Side-chain substitutions in a minibinder against a lipocalin-like protein

The target was a lipocalin-like domain-containing protein from Flavobacterium branchiophilum.

Target sequence: MTFKNLFLIGLGMLFFSCTPSKPIEEAKINGYWEIQNVVLPDGSEKGYKVNESIDYFEIKNHKGFRKKVHPQLDGSYLVSDDFEDVKVIQQSGKSYLVYPKTKDTVKEEILQASEHFLVLKDAKGFEYQYNRQEPYSKK

Starting binder sequence: MKLKIPEEILNLELSDEEMDKYFQWQLPFRKFLISKGYANVSLQDAIRIIAYFANNGFFPSDGLTEEDMEKILKELQ

All structures and binding effects described here are computed estimates, which only experiments could confirm.

The first step made the binder substitutions D20E/L43D. D20 had hydrogen-bonded to target S114 and the backbone of H116 while resting against H116 and F117, and L43 had packed on target V119. Predicted binding was greatly reduced, and the starting design remained the parent sequence. No reliable binding pose emerged. The longer glutamate may have overshot its partners, or a charge beside valine may have been costly to bury.

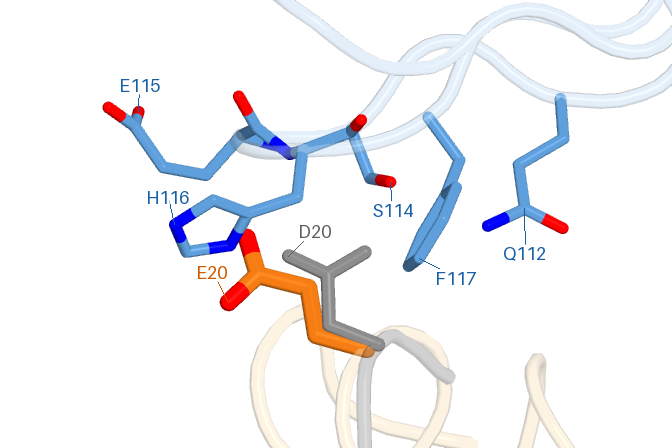
D20E overlaid on the parent pose near target S114, H116 and F117, with the old side chain gray, the new one orange and target residues blue. The close-ups each come from a single predicted structure, whose polar contacts are dashed; the description keeps to bonds found in a majority of the models.

Q26S/I34W altered a glutamine that hydrogen-bonded to target Q129 and an isoleucine that lay against target G43. The variant was expected to be a much weaker binder and was set aside. It could not be placed on the target with confidence. Serine was probably too short to reach Q129, and tryptophan may have crowded the G43 loop.

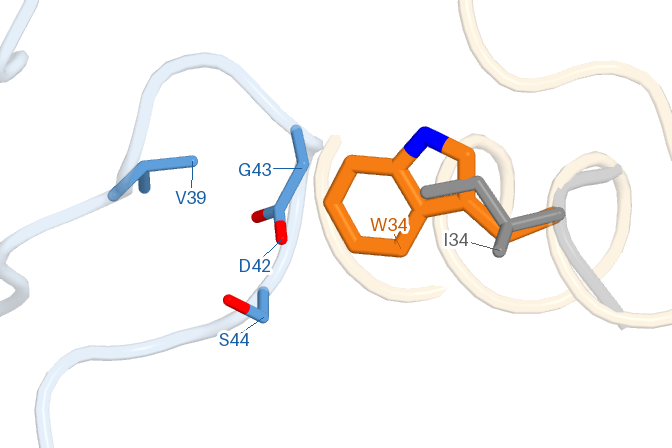
I34W overlaid on the parent pose near target V39, D42 and G43.

In M19V/D20N, the methionine had packed on target Q112, and the aspartate had bonded to the target's S114–H116 loop. The pair was predicted to weaken binding and was dropped. V19 still touched Q112, but N20 only rested on H116, without either hydrogen bond, and binder D16, F23 and N40 each lost a contact. Asparagine resembles aspartate in shape but replaces an accepting oxygen with a donor group, which may have suited the loop poorly. The valine could also have contributed.

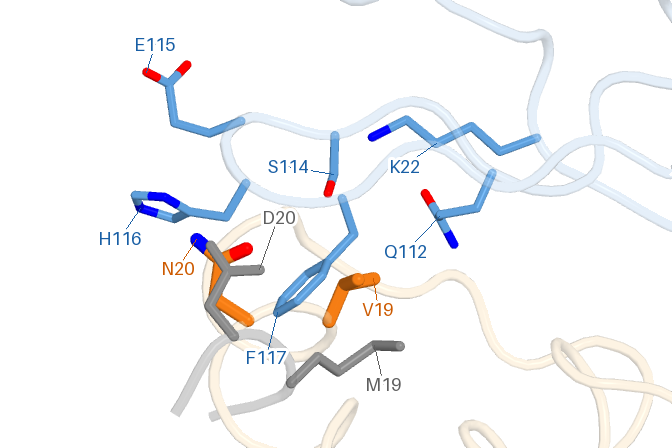
M19V and D20N near target Q112, S114 and H116.

N40P changed a binder loop residue that packed on target G43. This substitution was expected to help, and the variant became the parent sequence. P40 lay against target D42, while binder D16 lost its packing on target S114. The contacts alone did not explain the gain, but proline restricts the backbone and may have held the loop in a suitable shape.

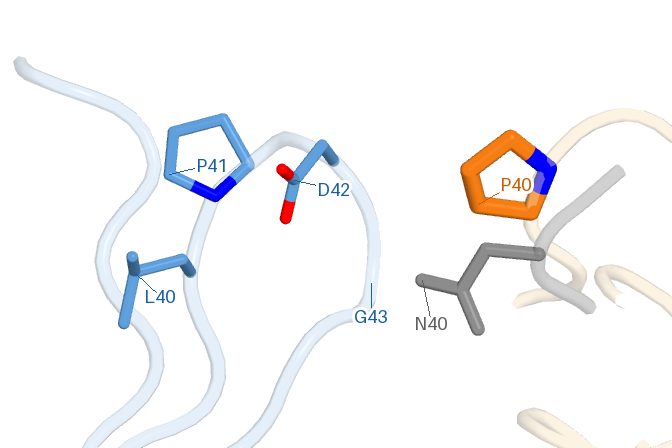
N40P near target P41, D42 and G43.

The next step, F23L, replaced a ring that sat among target Q112, F117, V119 and Q129. It was predicted to weaken binding severely and was not kept. The models gave no dependable pose. Leucine is hydrophobic but smaller and not flat, so this single substitution suggested that the patch needed the broad face of a ring.

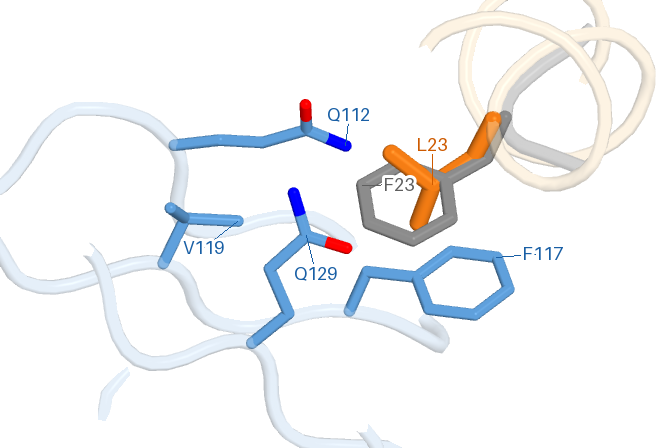
F23L overlaid on the parent pose among target Q112, F117, V119 and Q129.

L27R/L43A exchanged two leucines, the first packed on target N37, V39 and E45 and the second on target V119. Predicted binding was reduced, so the parent sequence stood. R27 formed a salt bridge with E45 and still touched N37, but no longer V39. A43 left V119 and only grazed target E127 and Q129, while binder Q44 moved its hydrogen bond from the target L111 backbone to Q112. The new ion pair apparently did not repay the loss of nonpolar packing on the two valines.

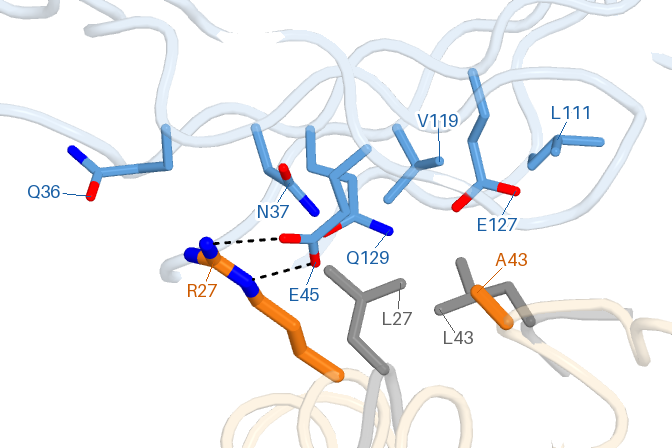
L27R and L43A near target N37, E45 and V119.

D20H replaced the aspartate whose hydrogen bonds in this parent reached target S114 and H116, including the H116 backbone. The result was expected to be a far weaker binder and was discarded. H20 packed on H116 without those bonds, the pose shifted, and binder F23 lost touch with target Q112. A compact carboxylate at this position therefore seemed to help fix the placement of the whole helix.

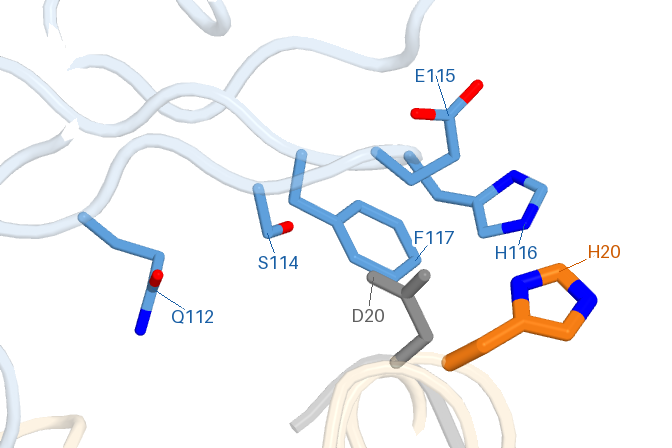
D20H near target S114, H116 and F117.

K31A/R48L removed a lysine that formed a salt bridge with target E45 and an arginine with no steady target contact. The pair was expected to hurt badly and was not carried forward. No convincing complex was obtained. Loss of the salt bridge was the most direct explanation, although R48L could have disturbed the binder's own fold.

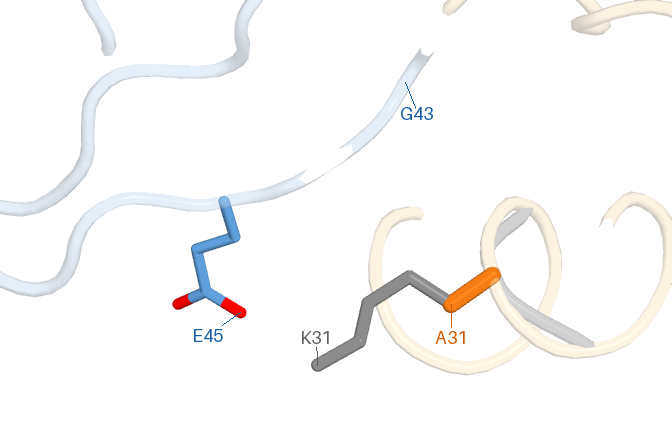
K31A overlaid on the parent pose near target G43 and E45.

N11K/M19L combined substitutions at an asparagine with no lasting target contact and at the methionine on target Q112. Predicted binding was improved, and both entered the parent sequence. K11 had no steady partner either, and L19 retained the Q112 contact. Binder D20 gained packing on target E115, while binder Q44 lost its bond to the target L111 backbone. Leucine is less flexible than methionine and favors a helix more than valine does, which may have helped, but neither substitution could be credited alone.

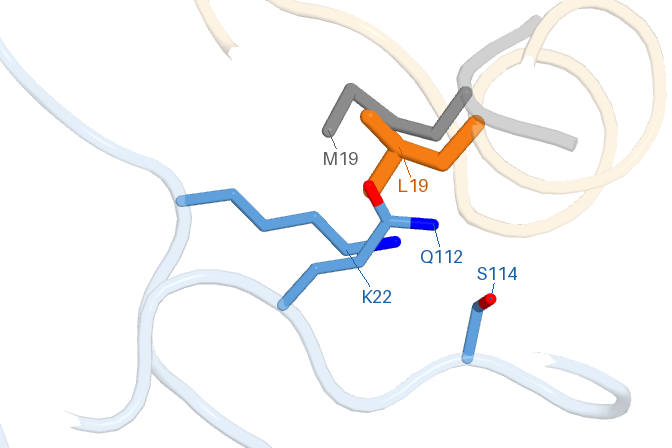
M19L near target K22, Q112 and S114.

L14G/D20W changed a loop leucine that only brushed target K22, along with the aspartate bonded to target S114 and H116. These substitutions were predicted to weaken binding sharply and were abandoned. The pose could not be determined reliably. Tryptophan could not reproduce the carboxylate's hydrogen bonds, and glycine may also have loosened the binder loop.

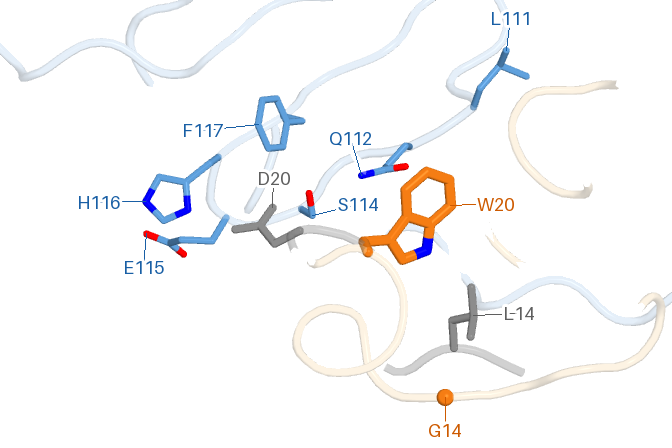
L14G/D20W overlaid on the parent pose near target S114, H116 and F117.

L14F/L27Y put aromatic rings in place of the leucine at the edge of target K22 and the leucine on target N37, V39 and E45. The variant was expected to be a much weaker binder, and the parent sequence was retained. Its placement on the target was uncertain. Tyrosine may have fitted poorly where leucine had lain against V39, though the ring at position 14 could also have been responsible.

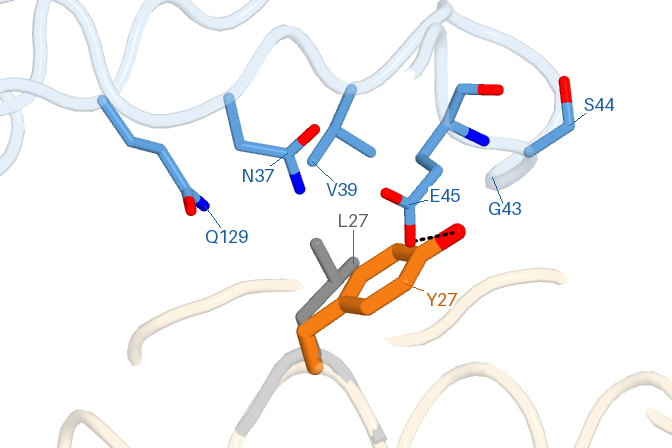
L27Y near target N37, V39 and E45.

L43Y enlarged the binder residue that packed on target V119. It was expected to hurt and was not adopted. Y43 packed on target L111, Q112 and V119, hydrogen-bonded to Q112, and made a backbone hydrogen bond with target E127. However, binder D20 lost its bond to the H116 backbone and its packing on E115, and binder F23 lost Q112. The larger ring seemed to gain its own contacts at the expense of more important ones nearby.

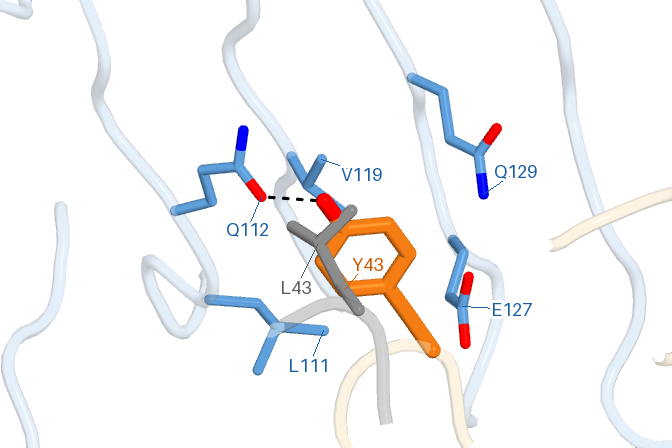
L43Y near target L111, Q112, V119 and E127.

In Q24E/I47L, the glutamine had no steady target partner and the isoleucine only skimmed target Q112. The pair was predicted to strengthen binding and joined the parent sequence. E24 hydrogen-bonded to target Q36, while L47 remained marginal. Binder L19 gained packing on target S114, and binder D20 lost it on E115. A carboxylate accepts hydrogen bonds well from an amide, so the Q36 bond was a plausible source of the gain, although I47L was not tested separately.

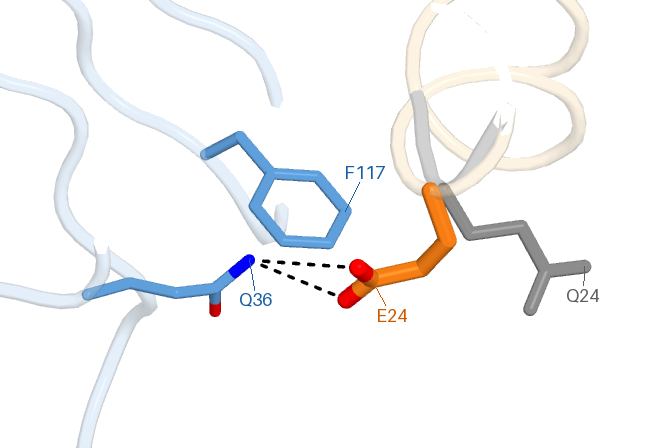
Q24E near target Q36 and F117, with the old binder overlaid on the new pose.

K11S/K31R replaced one lysine that now lightly touched target T19 and another that paired with target E45. Predicted binding was greatly reduced, and both lysines were kept. S11 made no steady contact. R31 preserved the salt bridge, but the pose shifted and binder E24 lost its bond to target Q36. Charge alone may not have sufficed at position 31, where arginine is bulkier than lysine, but the loss of K11 could also have mattered.

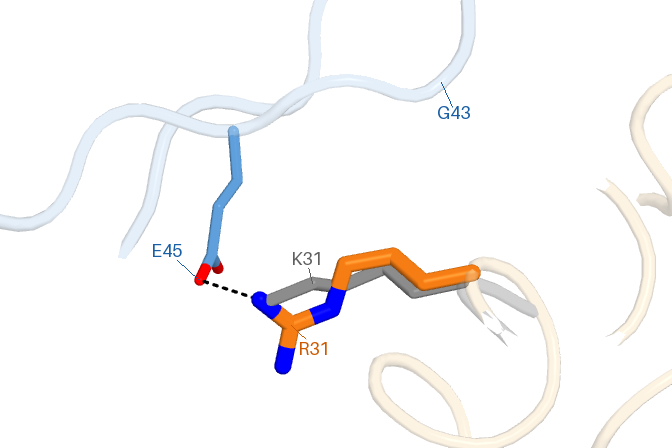
K31R near target G43 and E45.

F53W changed a ring in the binder's third helix that packed on target F3. Predicted binding was essentially unchanged, and the parent sequence stayed as it was. W53 had no steady target contact, suggesting that this residue's packing on F3 contributed little.

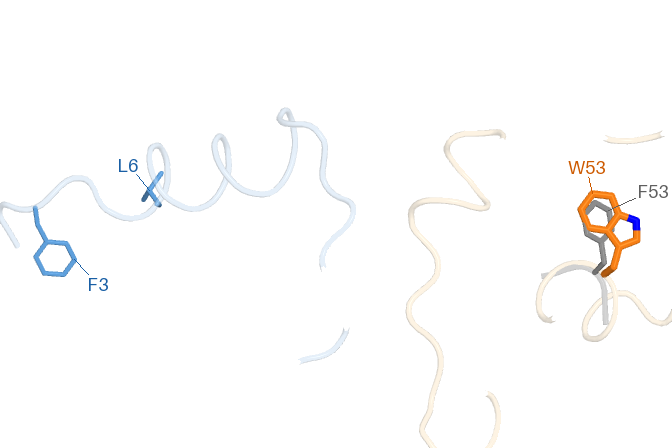
F53W near target F3 and L6.

E13Q/Q26T altered a loop glutamate lying against target K22 and the glutamine bonded to target Q129. The combination was expected to hurt substantially and was dropped. Q13 only grazed target S21 and K22, and T26 had no steady partner. Binder E24 also lost target Q36, and binder L27 lost N37 and V39. Like serine earlier, threonine was probably too short for Q129, although removing a negative charge beside K22 may have added to the effect.

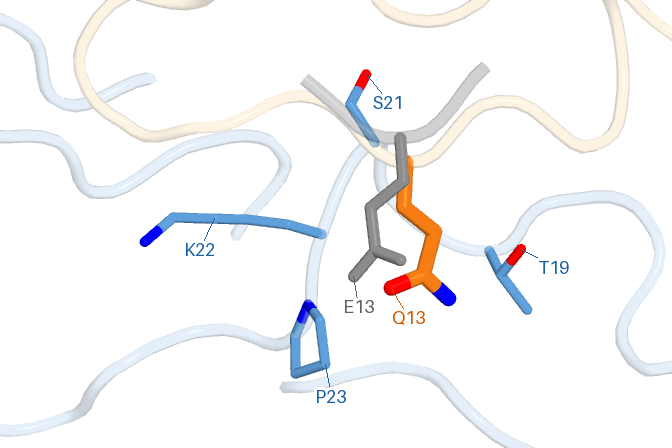
E13Q near target T19, S21 and K22.

L12I replaced a loop residue with no persistent target contact. Predicted binding was about the same, and the substitution was not retained. I12 also lacked a steady partner, as was reasonable for a conservative exchange outside the interface.

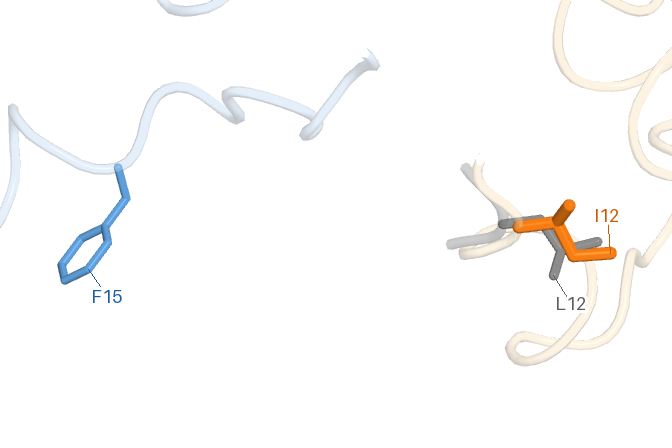
L12I near target F15.

K11S/D20Y changed the lysine at the edge of target T19 and the aspartate bonded to target S114 and the H116 backbone. The variant was expected to be a far weaker binder and was set aside. S11 had no steady contact, and Y20 merely packed on H116. The pose shifted, separating binder L19 from target S114, F23 from Q112, and E24 from Q36. The resemblance to D20H pointed to the missing aspartate as the likely main cause.

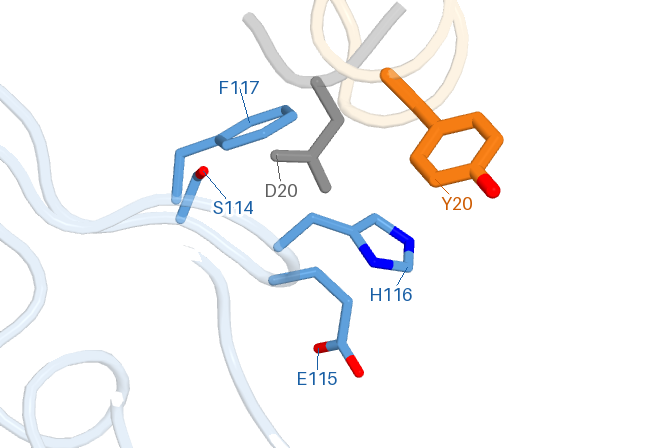
D20Y near target S114, H116 and F117.

The best design overall carried N11K/M19L/Q24E/N40P/I47L. It was expected to be a much stronger binder than the starting design, and its interface was modelled with confidence.

Final binder sequence: MKLKIPEEILKLELSDEELDKYFEWQLPFRKFLISKGYAPVSLQDALRIIAYFANNGFFPSDGLTEEDMEKILKELQ

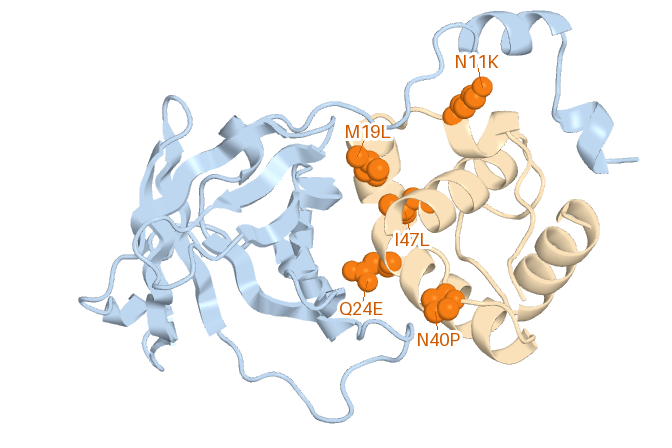
The final complex, with the target pale blue, the binder pale orange and side chains that differ from the start as orange spheres.

The predictions favored an interface carried mainly by the binder's second helix. Its clearest needs, each supported by a single substitution, were aspartate at position 20 to hydrogen-bond with target S114 and H116, and phenylalanine at 23 to cover target Q112, F117, V119 and Q129. Paired substitutions also supported leucine at 27 on target V39, a glutamine long enough to reach target Q129 at 26, and lysine at 31 opposite target E45. The salt bridges from binder D16 to target K22 and K28, and from binder R30 to target E127, were present but untested.

Around this core, the predictions favored proline at binder position 40 and a medium-sized hydrophobic residue, leucine, at 43 against target V119. L19 on target Q112 and E24 bonded to target Q36 were also favored, though they arrived together with K11 and L47, respectively. Positions 12 and 53 tolerated similar side chains. The changes to avoid were replacing D20, shrinking F23, shortening Q26, and placing large or charged residues at 27 or 43, since even added contacts did not improve predicted binding when the existing fit was disturbed.